User: My target is an acetaldehyde dehydrogenase from Pseudomonadota: MIERVIATEAACALIERLRQQHGKIFFYQSHGCCEGSVPMCFAEGEMGLNSEDVQLGAIGGVPFYASRGQSDYLQGLQLTIDVVPGDGGTFSLEEGSGQHFVARLRLWTDDEARALQAQQAG

The starting binder is a nanobody: QLQLVESGGGLVQAGGSLRLSCTASGSAIRMGWFRQGPGKEREFVAVITIITGRTYYVDSVKGRFTISRDNAKNTLYLQMNSLKSEDTAVYYCAALSRGGSGLQFYWGKGTRVTVSS

The predicted pose of the binder on its target:
């Protein structure tokens, strides 16, 4: 099974801390190209999801969404969610904690691209 | 194209108070303030989530700054009390909003706050 979005151990640790602090949480990838698109974390109820939003997967047991347009833009890439020191410059839930989520992008290998197409063709 | 207009910056003595305002041209999910001091990187100050009313602050301003919003006027406030010289910065209103192309972040042009000893 090819996962469109995965997380490092460090990101999973921060996710667990945020879940304990805030209860149910989710991620939403902002619209944009390259470094202009960032993962943002929300507590349940802080932002509504609509029919144009799609789930790319789950990280640390937490659902990860994007708009349909952003999902289409990212379909050639795997996202790895990591954490780095400092403020992210967004209003994500971890803001002010001393570290923030980032997305690292990687092109699929040929084998992965074929497997992903088979998953989506159903 | 959410537009944010800040006001209320100025020169104030240490220990004094200022209130910053930010008027938004449209709706937002979260609104808040960042600041950039001389020779420093921009840092988070405070945020309010519009639907829930929840607020979050950086530790260095807790107990001294209060973020609030007038929903009817679509205006965000930052009440800054017990100001210190280290609070000297350009303060930027910022908002997270959902536009036609998805979730986007918007910045105001900033308003300068100078705290003199």
């Amino acid at each position: 099974m090819i996962e469109r979005v995965i997380a490092t151990e460090a990101a999973c640790a921060l996710i667990e801390r945020l879940r304990q602090q805030h209860g149910k949480i989710f991620f939403y990838q902002s619209h944009g190209c390259c470094e202009g698109s960032v993962p943002m974390c929300f507590a349940e109820g802080e932002m509504g999801l609509n029919s144009e939003d799609v789930q790319l997967g789950a990280i640390g047991g937490v659902p990860f969404y994007a708009s349909r347009g952003q999902s289409d833009y990212l379909q050639g890439l795997q996202l790895t969610i990591d954490v780095v020191p400092g403020d992210g410059g967004t209003f994500s839930l971890e803001e002010g904690s001393g570290q923030h989520f980032v997305a690292r992008l990687r092109l699929w290998t040929d084998d992965e691209a074929r497997a992903l197409q088979a998953q989506q063709a159903g | 194209q959410l537009q944010l207009v800040e006001s209320g910056g100025g020169l104030v003595q240490a220990g004094g108070s200022l209130r910053l305002s930010c008027t938004a041209s449209g709706s937002a999910i979260r609104m808040g303030w960042f600041r950039q001091g001389p020779g420093k990187e921009r840092e988070f100050v405070a945020v309010i989530t519009i639907i829930t009313g929840r607020t979050y602050y950086v530790d260095s301003v807790k107990g001294r700054f209060t973020i609030s919003r007038d929903n009817a006027k679509n205006t965000l406030y930052l009440q800054m009390n017990s100001l210190k010289s280290e609070d000297t910065a350009v303060y930027y209103c910022a908002a997270l909003s959902r536009g036609g192309s998805g979730l986007q972040f918007y910045w105001g042009k900033g308003t300068r706050v100078t705290v003199s000893s």

Where does it sit?

Reply: It covers a hydrophobic patch formed by the target's Met40, Phe42, Met47 and Phe91, with acidic Glu46 and Asp53 nearby. Numbering is sequential along each chain, with no antibody scheme. All structures and outcomes here are computed predictions, not measurements.

User: What does the first step, Arg98Phe with Ser101Gly, do?

Reply: Binder Arg98 lies against target Tyr28 and forms a salt bridge with Asp53, while Ser101 touches target His31 and hydrogen-bonds to it through its backbone. The variant is predicted to bind more weakly. Phe98 meets target Tyr28 and Met47, and Gly101 only grazes the surface. The lost charge pair may be responsible.

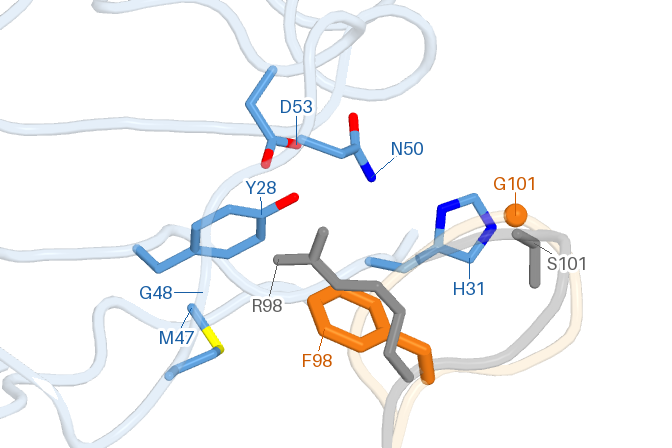
Arg98Phe and Ser101Gly near target Tyr28, His31 and Asp53, with old side chains gray, new ones orange and target residues blue. Dashes in these pictures mark polar contacts in a single prediction; the discussion ignores those that don't recur across predictions.

User: And Ser101Gly alone, removing the side chain that touches target His31?

Reply: Predicted binding is about unchanged, so the starting design remains the incumbent, the best so far. Gly101 makes backbone hydrogen bonds to target His31 and Ser67. The serine side chain seems dispensable, which points to Arg98Phe in the previous loss.

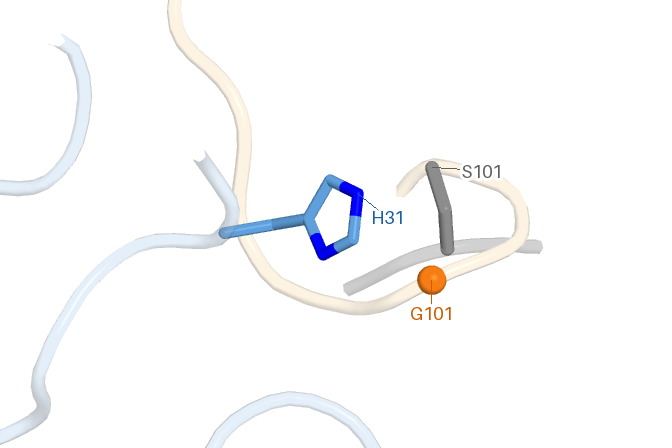
Ser101Gly beside target His31.

User: What about Arg30Leu, Val47Glu and Phe105Tyr?

Reply: All three original residues contact target Phe91, and Arg30 also touches target Phe42 and pairs with Glu46. The modelled interaction gets far weaker, with no reliable placement of the binder. Removing a positive charge and putting an acid beside an aromatic ring could both contribute.

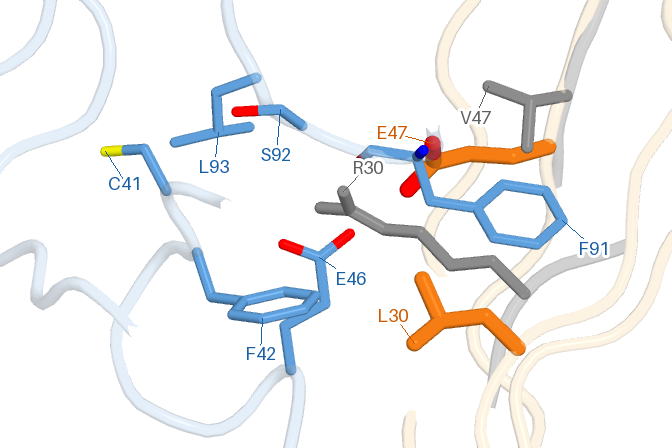
Arg30Leu and Val47Glu around target Phe42, Glu46 and Phe91.

User: How do Ala94Tyr, Arg98Leu and Ser101Lys fare?

Reply: Ala94 touches target Phe91, Arg98 holds target Tyr28 and Asp53, and Ser101 meets target His31. The predicted effect is negative. Tyr94 hydrogen-bonds to the target backbone at Thr90 and Phe91, but Leu98 has no salt bridge, and binder Phe44 and Thr49 lose hydrogen bonds. The gains apparently fail to cover the losses.

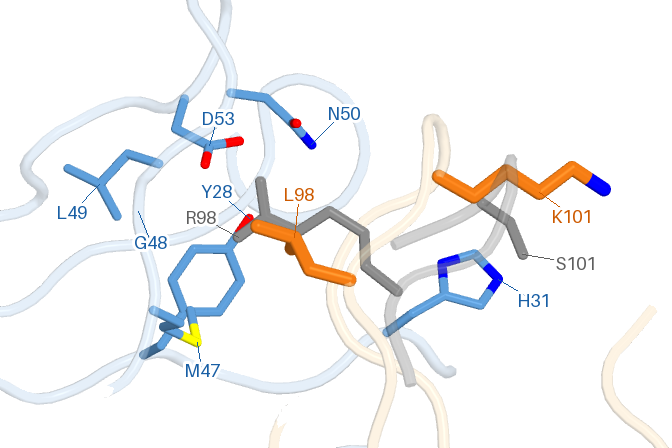
Arg98Leu and Ser101Lys near target Tyr28, His31 and Asp53.

User: And Arg30Lys with Gly32Pro?

Reply: Arg30 engages target Phe42, Glu46 and Phe91, and Gly32 just brushes that last ring. The pair is inferior by the score. Lys30 keeps the arginine's contacts, while Pro32 presses on target Phe91 and binder Phe44 and Val47 lose it. Proline may be disturbing the ring's seat.

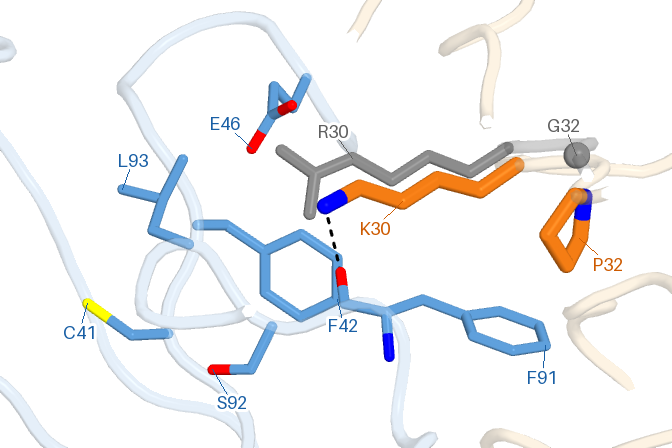
Arg30Lys and Gly32Pro with target Phe42, Glu46 and Phe91.

User: What does Ile29Trp do?

Reply: Ile29 rests on target Met47. The substitution is predicted to impair binding severely, and no dependable pose emerges. The indole is probably too large for this spot.

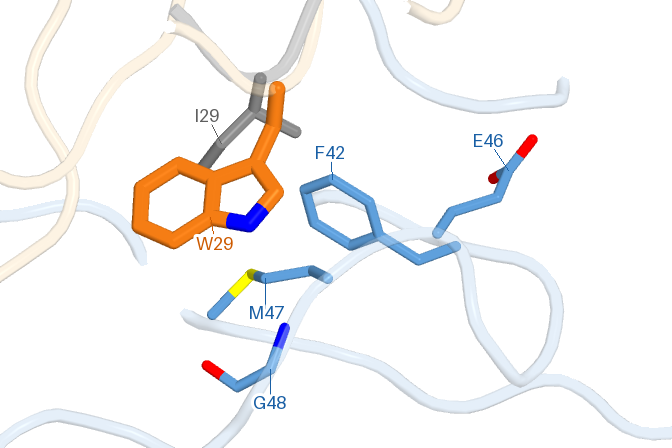
Ile29Trp beside target Phe42 and Met47.

User: And Phe105Leu?

Reply: Phe105 lies against target Thr90 and Phe91. This variant is predicted to bind more tightly and becomes the incumbent. Leu105 still touches target Phe91. A smaller hydrophobe may fit more comfortably, though the contacts alone do not explain the gain.

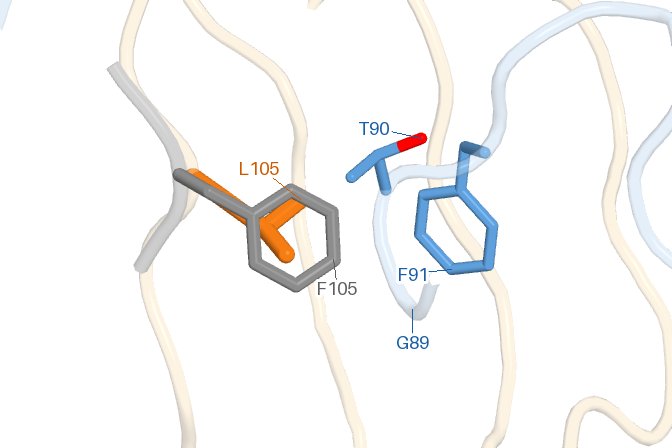
Phe105Leu beside target Thr90 and Phe91.

User: What happens on adding Ile29Phe, Gly32Leu and Arg98Ile?

Reply: Ile29 touches target Met47, and Gly32 skims target Phe91. Arg98 now hydrogen-bonds to target Tyr28 and the Gly48 backbone, besides pairing with Asp53. The predicted effect is strongly negative, and the binder's position becomes uncertain. Crowding and lost polar bonds are both plausible causes.

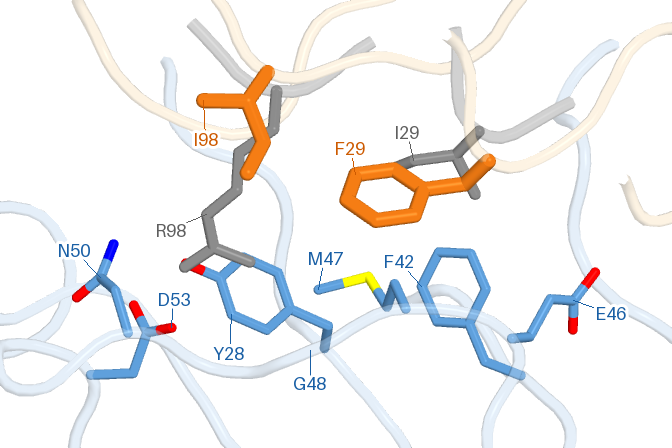
Arg98Ile and Ile29Phe near target Tyr28, Met47 and Asp53.

User: How about Thr49Ala with Gly102Arg?

Reply: Thr49 hydrogen-bonds to target Glu46, and Gly102 hardly reaches target His31. The modelled interaction gets stronger, so both substitutions join the incumbent. Ala49 touches target Glu46 without the bond, and Arg102 finds no steady partner. Binder Ile29 gains target Phe42, while some contacts with target His31 disappear. A subtle repositioning may help, but neither substitution can be credited alone.

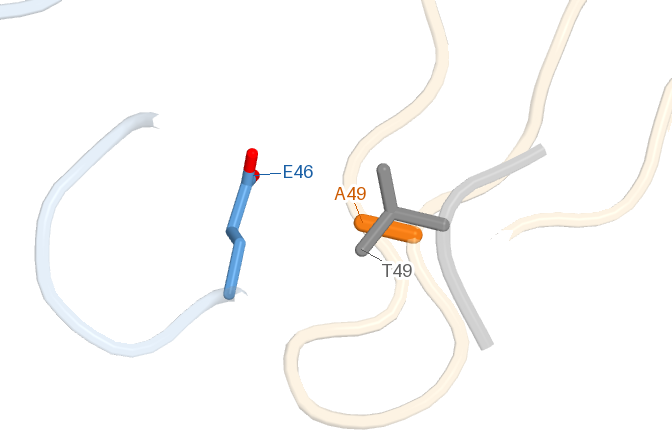
Thr49Ala beside target Glu46.

User: Since Ala49 touches target Glu46, what about Ala49Arg?

Reply: It is predicted to bind much more weakly. Arg49 does form a salt bridge with target Glu46 and a hydrogen bond with His22, but binder Tyr56 loses its hold on target Glu46 and Leu93. The long side chain probably intrudes on an acid that already has partners.

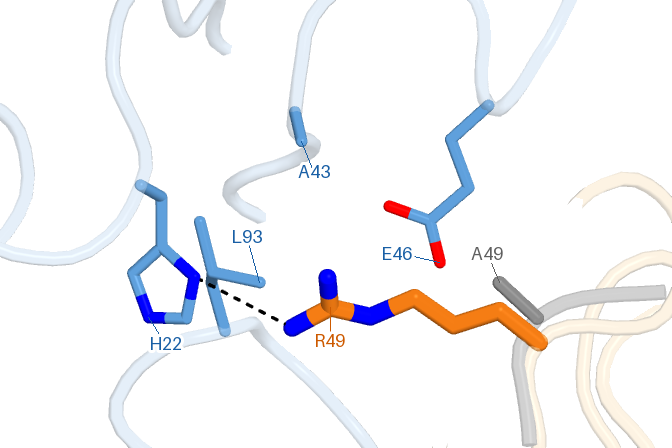
Ala49Arg among target His22, Glu46 and Leu93.

User: And Gly32Ile, Arg54Asn and Leu105Trp?

Reply: Gly32 and Leu105 border target Phe91, while Arg54 pairs with target Glu46. This step is far inferior by the score and yields no trustworthy pose. Extra bulk around the ring, the missing charge, or both could explain it.

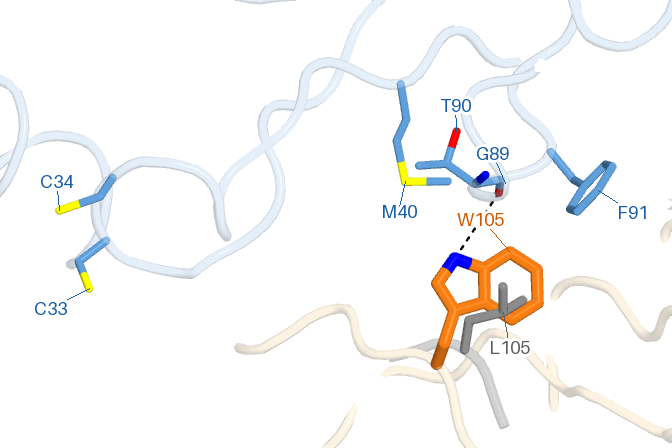
Leu105Trp near target Met40, Thr90 and Phe91.

User: What does Ile51Leu change?

Reply: Ile51 only grazes target Gly45 and Glu46. The predicted effect is neutral, and the incumbent stays. Leu51 also brushes target Met47 and Gly48, probably too lightly to matter.

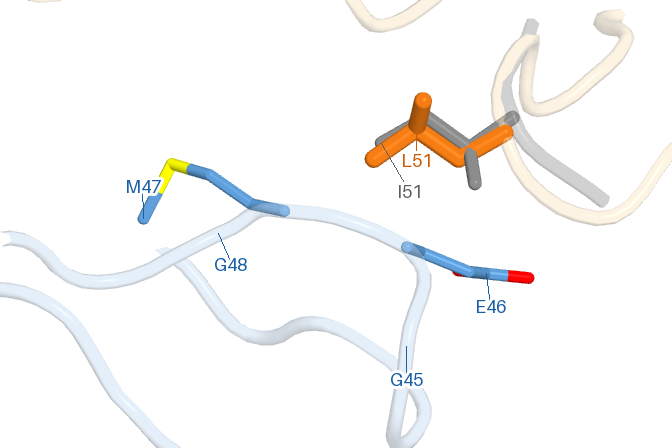
Ile51Leu along target Gly45 to Gly48.

User: What if Ile51Leu comes with Arg30Lys and Gln104Asp?

Reply: Ile51 is peripheral, Arg30 holds target Glu46 and Phe91, and Gln104 has no lasting target contact. The trio is predicted to improve binding and is carried forward. Lys30 keeps the salt bridge and backbone bond while adding packing against target Phe42 and Glu46. Binder Thr52 gains target Gly45, and Leu103 gains target Met40. Leu51 stays marginal and Asp104 unengaged. Lysine may fit more snugly, but it is never tested alone, and it also appears in the losing pair with Gly32Pro.

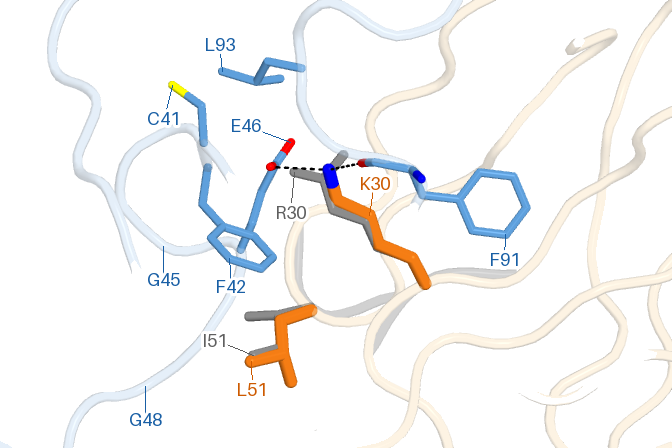
Arg30Lys and Ile51Leu near target Phe42, Glu46 and Phe91.

User: How do Arg98Phe, Gly100Ser and Leu103Phe compare?

Reply: Arg98 engages target Tyr28, Met47, Gly48 and Asp53, Gly100 skims target Asn50, and Leu103 covers target Met40, Phe42 and Met47. The modelled interaction gets weaker. Phe98 scarcely reaches target Met47, Ser100 has no stable partner, and Phe103 sits on target Ser30 and Met40. Both polar anchoring and hydrophobic fit seem to suffer.

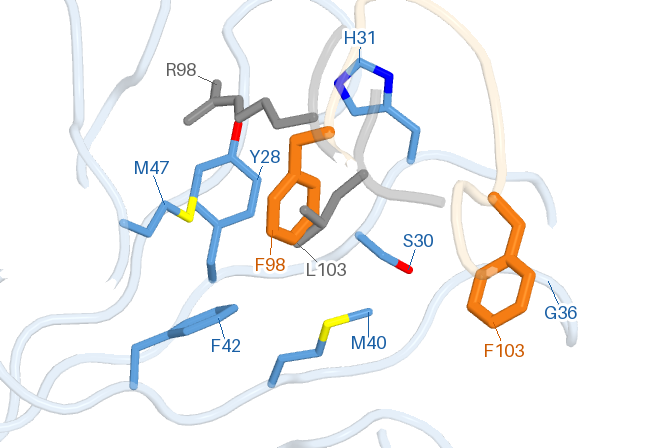
Leu103Phe and Arg98Phe near target Tyr28, Met40 and Met47, with the old binder laid onto the new pose.

User: And Lys30Arg with Arg98Phe?

Reply: Lys30 contacts target Phe42, Glu46 and Phe91, and Arg98 has the network just described. The pair is predicted to impair binding greatly. Arg30 keeps its salt bridge but packs less, while Phe98 touches target Tyr28 and Met47 without polar bonds. Packing at 98 again seems a poor replacement for charge, though the reversion may contribute.

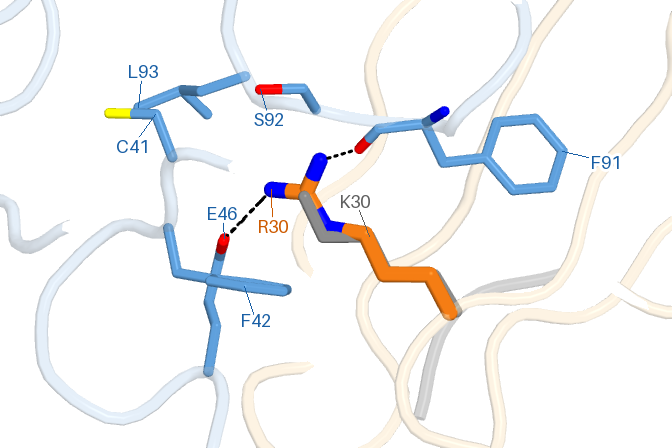
Lys30Arg among target Phe42, Glu46 and Phe91.

User: What about Ile29Leu?

Reply: Ile29 sits on target Phe42 and Met47. The variant is about level by the score, so the incumbent stands. Leu29 retains only target Met47, which suggests that a similarly sized hydrophobe suffices.

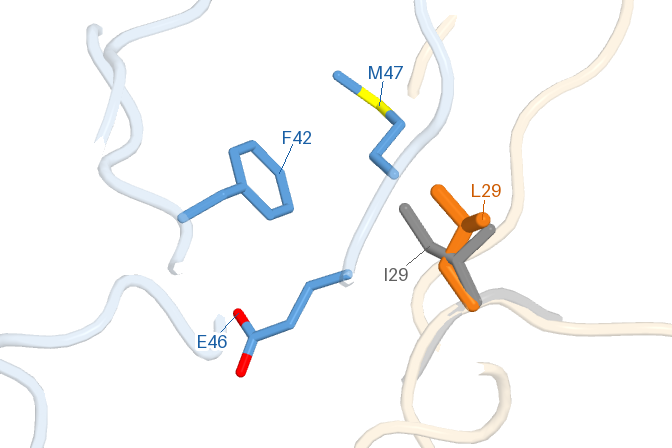
Ile29Leu beside target Phe42 and Met47.

User: Which design is best overall?

Reply: The one carrying Arg30Lys, Thr49Ala, Ile51Leu, Gly102Arg, Gln104Asp and Phe105Leu. It is predicted to bind far more tightly than the start, through a confidently modelled interface in which Arg102 now touches target His31.

Its sequence is: QLQLVESGGGLVQAGGSLRLSCTASGSAIKMGWFRQGPGKEREFVAVIAILTGRTYYVDSVKGRFTISRDNAKNTLYLQMNSLKSEDTAVYYCAALSRGGSRLDLYWGKGTRVTVSS

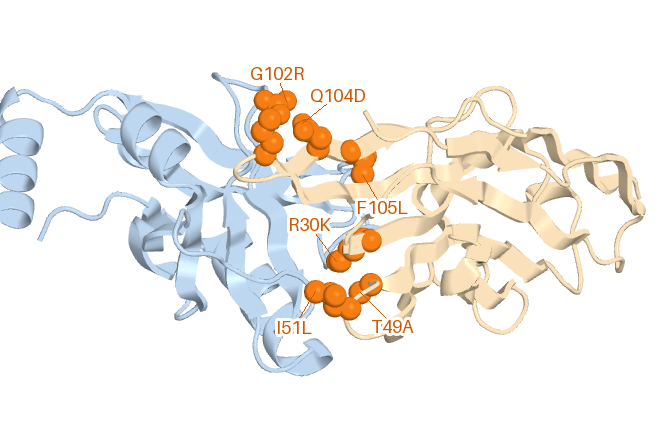
The final complex, with the target pale blue, the binder pale orange and the substituted side chains as orange spheres.

User: So what does this target want from a binder?

Reply: The predictions favor a close hydrophobic seat for target Phe91, built from binder Phe34, Phe44, Val47 and Leu105, with small residues at 32 and 94. Medium aliphatic side chains at binder 29, 96 and 103 cover target Met40, Phe42 and Met47.

They also favor well-placed positive charges: binder Arg98 for target Asp53, and Lys30 for target Glu46, with a small residue at 49 leaving room for binder Tyr56. Avoid aromatics at 29, arginine at 49, and added bulk or acid around target Phe91. Every design that removes the charge at 30, 54 or 98 is predicted to bind more weakly, although that evidence, like most of the evidence around Phe91, comes from combined substitutions.